User: How can a small helical binder cover a site that mixes exposed hydrophobic side chains and open backbone groups with charges of both signs? The site is on a putative pre-16S rRNA nuclease from Alphaproteobacteria.

Target sequence: MPICKPNELINLISSSQRLLGLDLGSKTIGISLSDSQHVVASPITTIKRSKFRSDANIIIQLILENDIGGLVIGLPKNMDGTEGPRCQSTRQFAKSFLEIHELPITFWDERLTTAEVERILIQEADMSRKRRGKIIDKMAAGVILQSFLNYHKSYSIL

Starting minibinder, 72 residues: MITRRELQRRHFRLFFEQRLRNPDLSEEDFLDRARVQLRIQFRAYFGRPIGRREFKRLFREFRREARRLLRR

The two are predicted to dock like this:
Amino acid sequence: MPICKPNELINLISSSQRLLGLDLGSKTIGISLSDSQHVVASPITTIKRSKFRSDANIIIQLILENDIGGLVIGLPKNMDGTEGPRCQSTRQFAKSFLEIHELPITFWDERLTTAEVERILIQEADMSRKRRGKIIDKMAAGVILQSFLNYHKSYSIL
Amino acid sequence: MITRRELQRRHFRLFFEQRLRNPDLSEEDFLDRARVQLRIQFRAYFGRPIGRREFKRLFREFRREARRLLRR
């Protein structure tokens, strides 16, 4: 129950609780927040990584402040669908986090989300390559969480 | 089903909450993030890309409200 499948997460939380999205990078953790109706998601802050316990405490504070019922953590698979060291680190982060604060956690495959956002920025926003890179980096956690919300309600009107 | 206006209102409320948590985020970067988020959310909700004219109208309304609340 703490680690669950993507289609199980929203059924495990209270209808008033929000979700937090995490983009675990080597030097930063991108963090996003959903609304209480699970329709929209937005980035809220970025943590400069330090020791695990310090990073986790910041996340726990956000969980308490925003009535978070569950986490969506991006899973950085290789483009061929295999998992490498970054996925192992991501799974270990979730395991270690659950040792100090228990709540439902699901992983979300990042591969398709990034490509779709890049396409939008090129085709719809006509944004330069340099600017796209900056925006994608800052929006990654929000895109991860929004993609999860869209998938879970793919036949719903969002 | 929510309207375009309701989608914008939910996006603005949530996105503005994030702005308050990042006071050093420049207006330019904040607006760039908002443009991306609006396009993503519109496409996800209505199943089509937002048109150029419609985007300009919705984003202008968002920009006006954001500036009023930020008082810059």
């Amino acid at each position: 129950m703490p680690i669950c499948k993507p289609n199980e997460l929203i059924n495990l939380i209270s209808s008033s609780q929000r979700l937090l999205g995490l983009d675990l990078g080597s030097k930063t953790i991108g963090i996003s927040l959903s609304d209480s109706q699970h329709v929209v998601a937005s980035p809220i802050t970025t943590i400069k990584r330090s020791k695990f316990r310090s990073d986790a405490n910041i996340i726990i504070q956000l969980i308490l402040e925003n009535d978070i019922g569950g986490l969506v953590i991006g899973l950085p698979k290789n483009m061929d669908g295999t998992e490498g060291p970054r996925c192992q680190s991501t799974r270990q982060f979730a395991k270690s986090f659950l040792e100090i604060h228990e709540l439902p956690i699901t992983f979300w495959d990042e591969r398709l989300t990034t490509a779709e956002v890049e396409r939008i920025l090129i085709q719809e926003a006509d944004m330069s390559r340099k600017r796209r890179g900056k925006i994608i980096d800052k929006m990654a956690a929000g895109v991860i969480l929004q993609s999860f919300l869209n998938y879970h309600k793919s036949y719903s009107i969002l | 089903m929510i309207t375009r206006r309701e989608l914008q209102r939910r996006h603005f409320r949530l996105f503005f909450e994030q702005r308050l948590r990042n006071p050093d985020l420049s207006e330019e970067d904040f607006l760039d993030r908002a443009r991306v988020q609006l396009r993503i959310q519109f496409r996800a909700y209505f199943g089509r890309p937002i048109g150029r004219r419609e985007f300009k109208r919705l984003f202008r309304e968002f920009r006006r409200e954001a500036r009023r609340l930020l008082r810059r």

Advisor: The binder's first helix lies along the target's strands and an adjoining loop, while its second reaches across to the target's helices. Every structure and binding verdict here comes from computation, with nothing measured. Mutations are always in the binder, and each mutant is compared with the parent sequence, the best design so far.

User: What does Gln18→Glu/Pro49→Arg do?

Advisor: Gln18 rests against target Pro43 and Ile44, and Pro49 grazes target Glu124. Predicted affinity is about level, so the parent sequence stays. Glu18 keeps the same neighbors, and Arg49 finds no lasting partner.

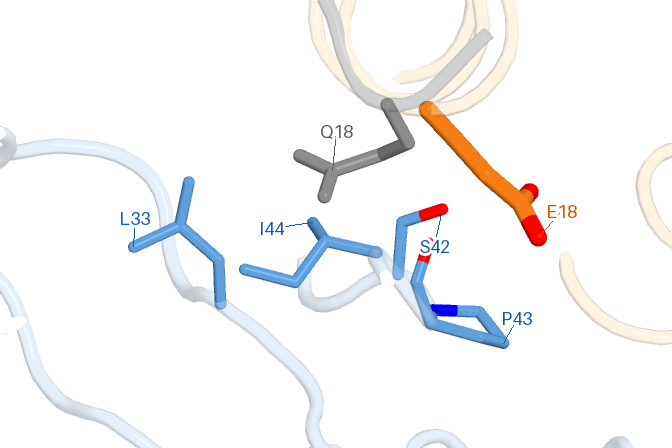
Gln18→Glu, with the old side chain gray, the new one orange, and target residues including Pro43 and Ile44 blue. Here and below, any dashes link polar atoms that lie close in one sampled model; some don't hold up in repeat predictions, and the text doesn't count them.

User: And Phe15→Gln?

Advisor: Phe15, on the first helix, only brushes target Ser42 and Pro43. The mutation is expected to enhance affinity and is kept. Gln15 hydrogen-bonds to Ser42, probably making better use of this spot than a loosely placed ring.

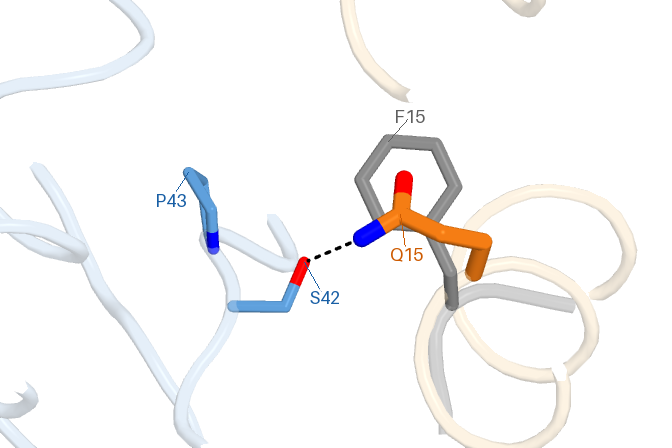
Phe15→Gln beside target Ser42 and Pro43.

User: What about Gln18→Leu?

Advisor: Gln18 now hydrogen-bonds to the backbone of target Pro43 and touches Ile44. Predicted binding is stronger, so leucine joins the parent sequence. It gives up the hydrogen bond but stays against Ile44, which may prefer a nonpolar neighbor.

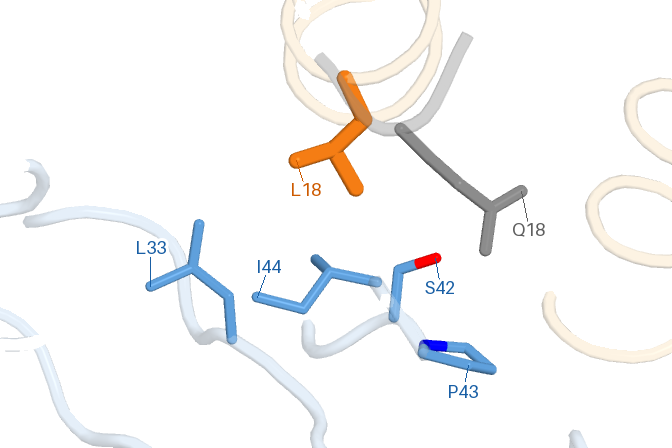
Gln18→Leu near target Pro43 and Ile44.

User: How does Gln41→Asn fare?

Advisor: Gln41, on the second helix, touches target Val40 and Gln146 and hydrogen-bonds to the Ala41 backbone. Predicted affinity falls, and the mutant is dropped. Asn41 bonds to both Ala41 and Gln146, but the Val40 contact goes, as does binder Tyr45's bond to the target Val39 backbone. Those losses may outweigh the gain.

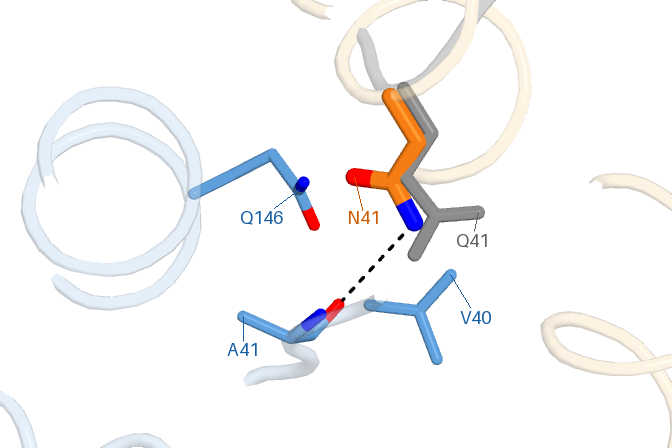
Gln41→Asn with target Val40, Ala41 and Gln146.

User: What happens with Leu14→Phe/Leu18→Ala?

Advisor: Leu14 sits against target Val40, Ala41 and Ser42, and Leu18 against Ile44. This mutant is expected to be a far weaker binder. It has no reliable modelled placement, so contacts cannot explain why.

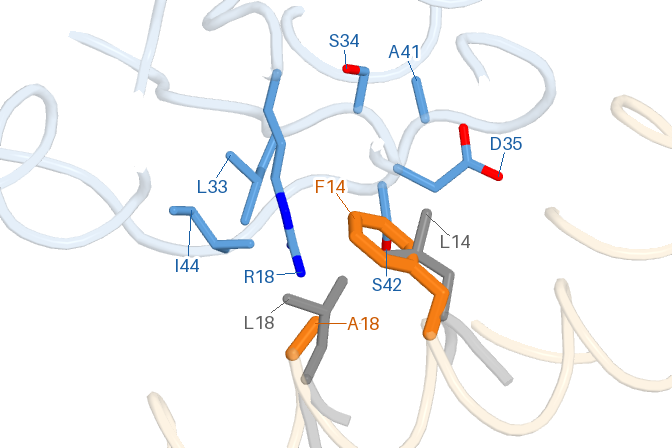
Leu14→Phe/Leu18→Ala with target Leu33, Ala41, Ser42 and Ile44.

User: And Leu14→Ala/Arg33→Gln?

Advisor: Leu14 covers target Val40 through Ser42, while Arg33 lies on target Ile135 and Met139, near the like charge of Lys138. Predicted binding is weaker. Ala14 scarcely reaches Ser42, and Gln33 retains only Met139. Lost packing at either position could be responsible.

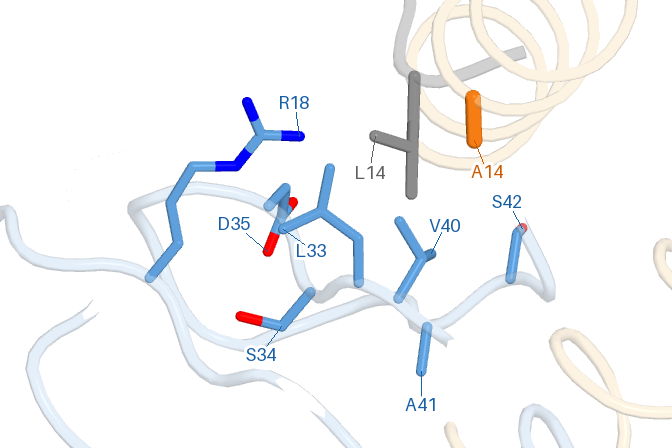
Leu14→Ala beside target Val40, Ala41 and Ser42.

User: What does Leu14→Phe do alone?

Advisor: It replaces the same leucine over target Val40, Ala41 and Ser42. Predicted affinity hardly moves, and leucine stays. The ring keeps those contacts and adds target Leu33, Ser34 and Asp35, though binder Arg10 loses some packing. This tolerance suggests that Leu18→Ala, alone or in combination, drives the steep fall in the earlier pair.

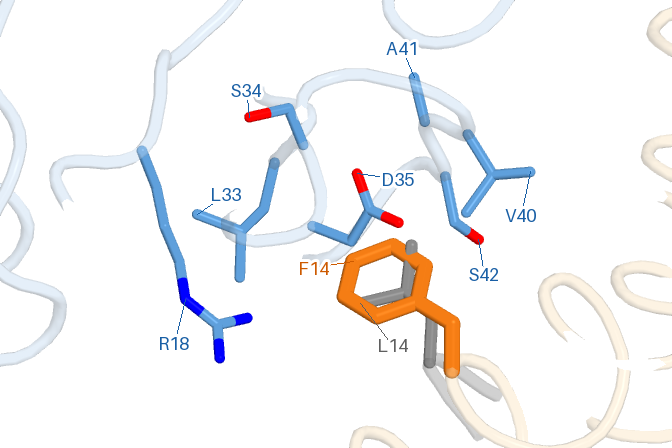
Leu14→Phe among target Leu33, Ser34, Asp35 and Val40.

User: And Leu14→Met?

Advisor: Again the old partners are target Val40, Ala41 and Ser42. Methionine is expected to reduce affinity. It reaches target Leu33, Ser34 and Asp35 and keeps Val40, but leaves Ala41 and Ser42. Leucine and phenylalanine both cover those two, which may be what matters.

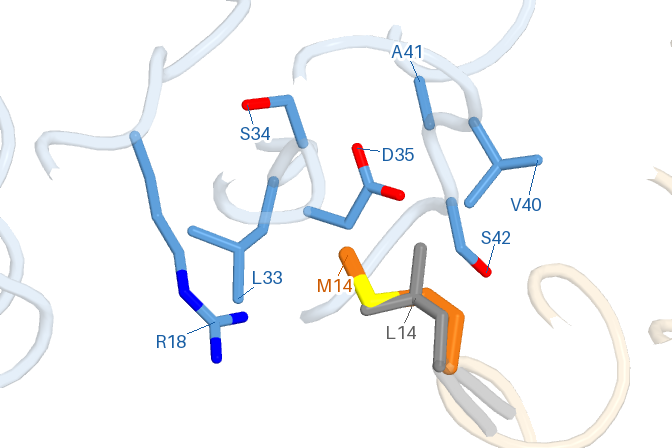
Leu14→Met with target Leu33, Val40, Ala41 and Ser42.

User: What comes of Arg10→Trp/Arg33→Glu/Gln41→Asn/Phe55→Leu?

Advisor: Arg10 hydrogen-bonds to target Gln37 and touches Val39 and Val40. Arg33 meets target Ile135 and Met139 near Lys138, Gln41 meets target Val40, Ala41 and Gln146, and Phe55, on the third helix, has no steady partner. Predicted affinity rises, and all four are carried forward.

Trp10 spreads over the target loop at Asp35, Gln37, Val39 and Val40. Glu33 replaces a likely repulsion with a salt bridge to Lys138. Asn41 bonds to Ala41 and Gln146, while Leu55 stays off the interface. Since Asn41 alone was unfavorable, the broad ring and the charge reversal are plausible causes, but neither is isolated.

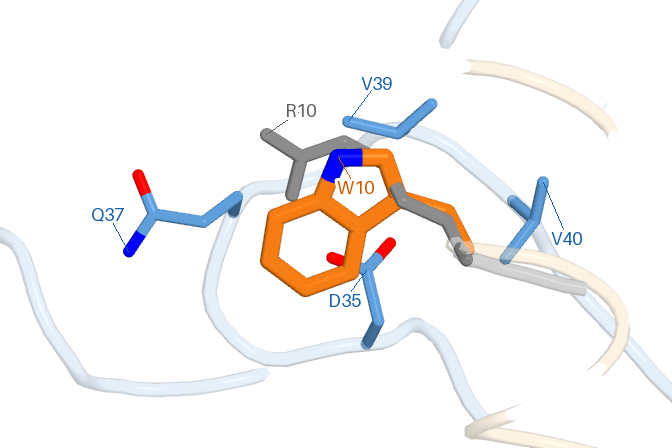
Arg10→Trp with target Asp35, Gln37, Val39 and Val40.

User: How about Arg43→Glu?

Advisor: Arg43 leans on target Ile120, close to the positive Arg119. The mutant scores below the parent sequence. Glu43 forms a salt bridge with Arg119 but loses Ile120, so arginine's long aliphatic stem may be worth more than the charge pair.

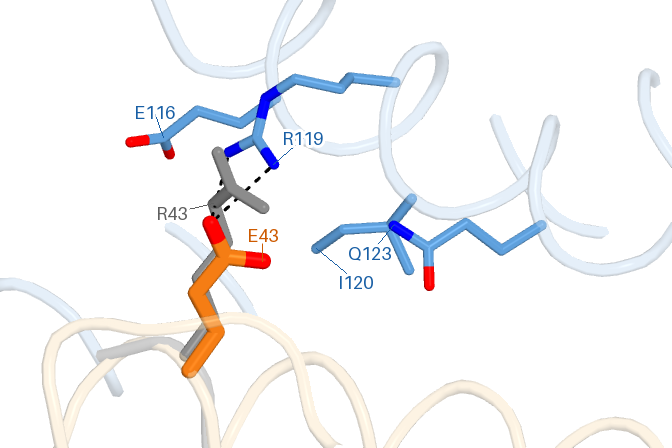
Arg43→Glu near target Arg119 and Ile120.

User: And Leu7→Glu/Tyr45→Phe?

Advisor: Leu7 skims target Val40. Tyr45 hydrogen-bonds to the target Val39 backbone and lies against Val39 and Asn150. Predicted binding is much weaker. Lacking the hydroxyl, Phe45 loses that bond and touches target Lys153 instead, while Glu7 brings a charge near both valines. Either could be costly.

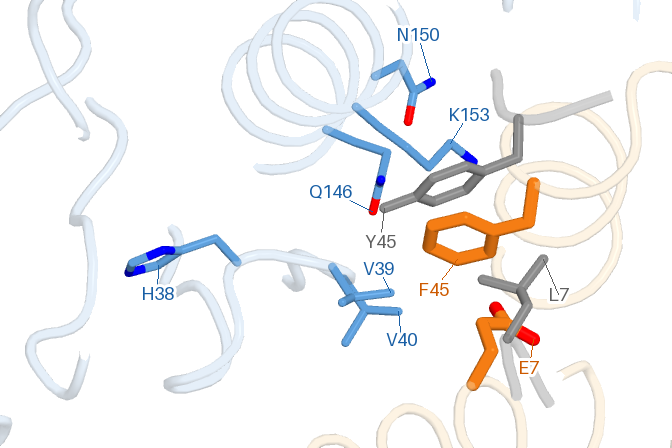
Leu7→Glu/Tyr45→Phe with target Val39, Val40, Asn150 and Lys153.

User: What does Gln15→Trp/Ile40→Leu/Asn41→Leu/Tyr45→Arg do?

Advisor: Gln15 hydrogen-bonds to target Ser42, Asn41 to target Ala41 and Gln146, and Tyr45 to target Val39. Ile40 nestles against target Ile120, Met139 and Val143. Predicted affinity falls sharply, and no trustworthy bound arrangement emerges. Replacing several hydrogen-bonding side chains may be why, but the blame cannot be divided.

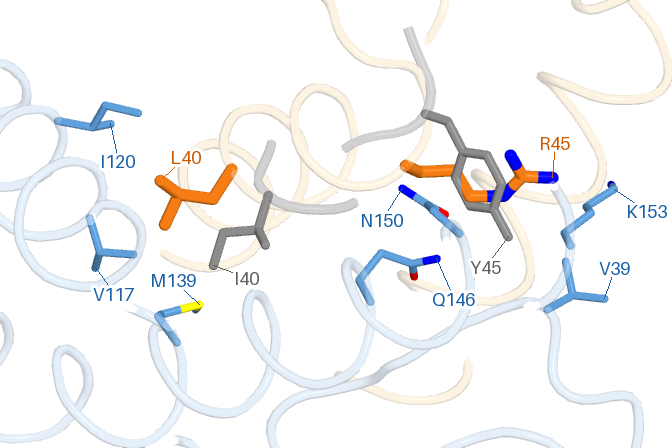
Ile40→Leu/Tyr45→Arg with target Val39, Ile120, Met139 and Asn150.

User: And Glu17→Asp?

Advisor: Glu17 forms a salt bridge with target Arg18. Predicted binding is essentially unchanged, so glutamate remains. Aspartate makes the same bridge, suggesting that either length serves.

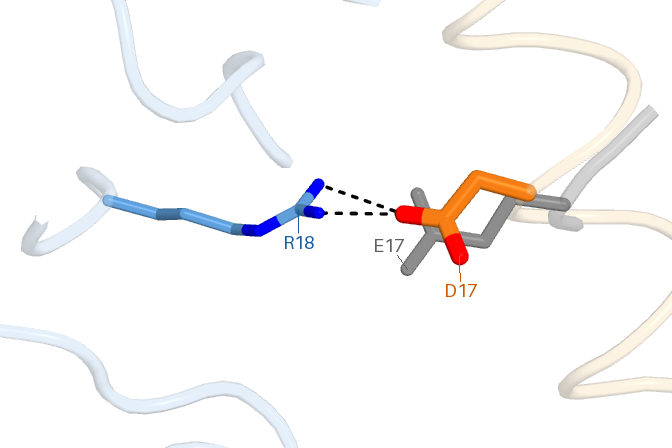
Glu17→Asp beside target Arg18.

User: What about Trp10→Met/Leu14→Ile/Asp32→Leu/Pro49→Gln?

Advisor: Trp10 and Leu14 cover the target's loop and strand around Val40. Asp32 touches target Met127 and pairs with Arg131, and Pro49 grazes target Gln123. Together the mutations are expected to reduce affinity greatly. The binder's placement is uncertain, so poorer packing and a lost salt bridge are only possible explanations.

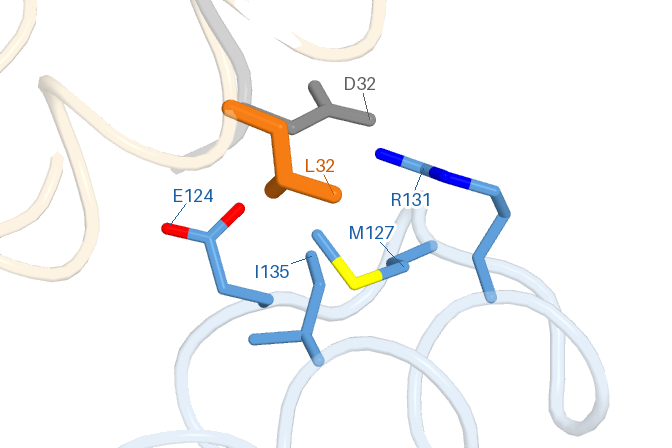
Asp32→Leu, with the mutant laid onto the earlier design's pose, near target Met127 and Arg131.

User: And Pro49→Ser?

Advisor: This loop proline makes only glancing contact with target Gln123. The mutant scores about level with the parent sequence and is not adopted. Ser49 hydrogen-bonds to Gln123, but such a peripheral bond may offer little over bonding to water.

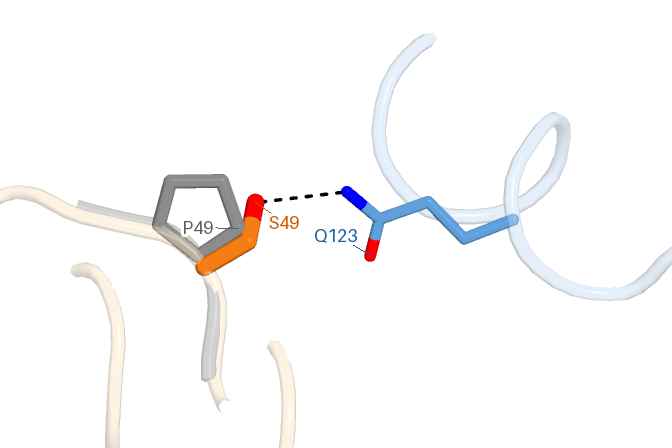
Pro49→Ser next to target Gln123.

User: How does Ala44→Thr fare?

Advisor: Ala44 just reaches target Gln146 and Asn150. The mutant is expected to be a weaker binder. Thr44 presses against both and adds a backbone hydrogen bond with Asn150, yet contacts disappear elsewhere, including binder Gln37's packing against target Ala41. The branched side chain may nudge the helix out of place.

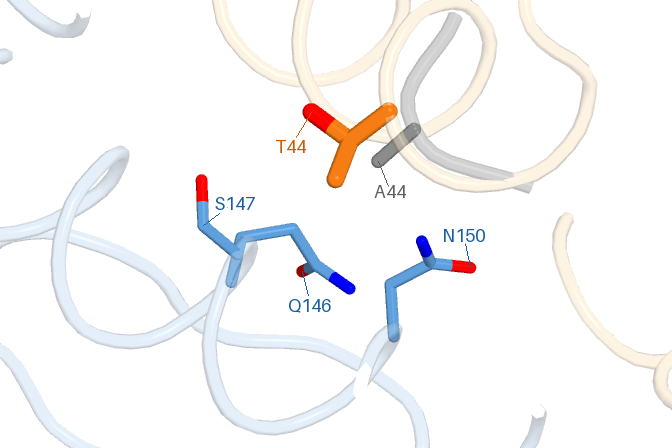
Ala44→Thr with target Gln146, Ser147 and Asn150.

User: What happens with Leu14→Val/Asp29→Asn?

Advisor: Leu14 covers target Val40 through Ser42, and Asp29 pairs with target Arg131 and Lys134. The mutant scores far below the parent sequence. Val14 touches target Asp35 and Val40 but misses Ala41 and Ser42, and neutral Asn29 loses both salt bridges. Both changes may contribute.

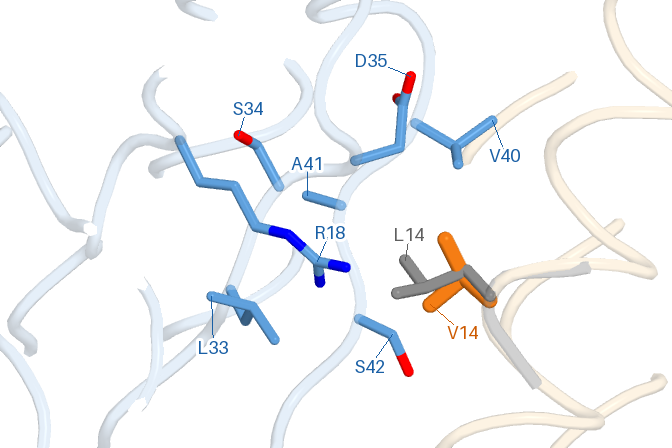
Leu14→Val among target Asp35, Val40, Ala41 and Ser42.

User: And Gln37→Asn/Leu58→Val?

Advisor: Binder Gln37 hydrogen-bonds to the target Ala41 backbone and lies along Ala41, Ser42 and Pro43. Leu58, on the third helix, has no stable target contact. Predicted binding is stronger, and both mutations enter the parent sequence. Asn37 keeps the backbone bond and the Ser42 contact, while Val58 remains off the interface. The contacts do not explain the gain, and neither mutation can take sole credit.

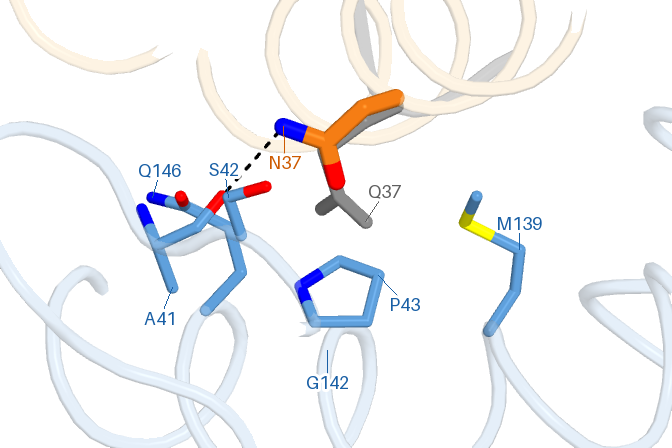
Gln37→Asn near target Ala41, Ser42 and Pro43.

User: What does Arg39→Met do?

Advisor: Arg39 touches target Ile120 and Gln123, bonds to the Gln123 backbone and pairs with Glu124. Predicted affinity holds about steady, so arginine stays. Met39 lies against Ile120 and Glu124, and its nonpolar packing may offset the lost polar bonds.

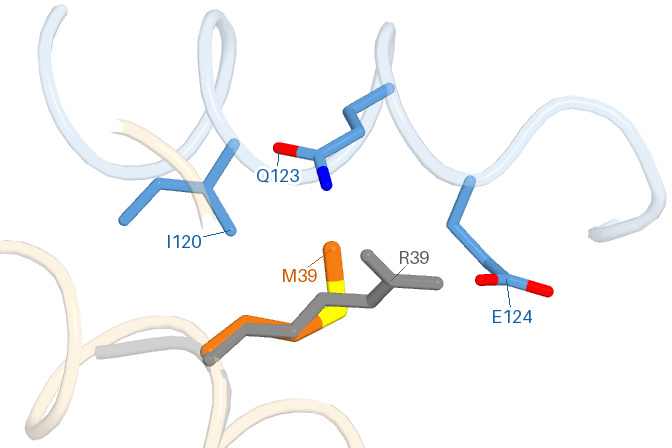
Arg39→Met with target Ile120, Gln123 and Glu124.

User: Which design comes out best overall?

Advisor: The one carrying Arg10→Trp/Phe15→Gln/Gln18→Leu/Arg33→Glu/Gln37→Asn/Gln41→Asn/Phe55→Leu/Leu58→Val. It is expected to be a far stronger binder than the start, and its interface is modelled with confidence.

Final sequence: MITRRELQRWHFRLQFELRLRNPDLSEEDFLDEARVNLRINFRAYFGRPIGRRELKRVFREFRREARRLLRR

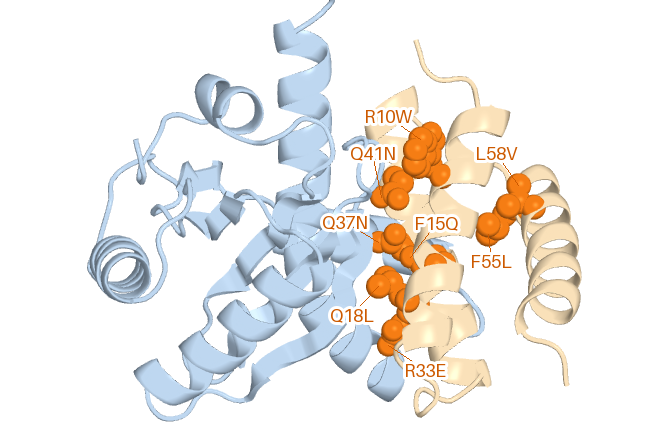
The whole final complex, with the target pale blue, the binder pale orange, and side chains that differ from the start as orange spheres.

User: So what does this target want from a binder?

Advisor: On the first helix, the predictions favor hydrophobic cover: leucine or phenylalanine at 14 over target Val40, Ala41 and Ser42, leucine at 18 against target Ile44, and possibly tryptophan at 10 over the loop. Among these, glutamine at 15 bonds to target Ser42, and either acid at 17 pairs with target Arg18.

On the second helix, the favored design hydrogen-bonds to the target backbone, with Asn37 and Asn41 reaching Ala41, and Tyr45 reaching Val39. Binder Val36 and Ile40 cover the nonpolar patch around target Met139, and acids at 29, 32 and 33 meet target Arg131 and Lys138. Much of this rests on modelled contacts and combined mutations, so individual contributions are uncertain.

The predictions disfavor methionine at 14, glutamate at 43 and threonine at 44, along with combinations that shrink the first helix's interface leucines or strip out backbone bonds and acidic partners. They favor preserving that central fit over adding polar contacts at the rim.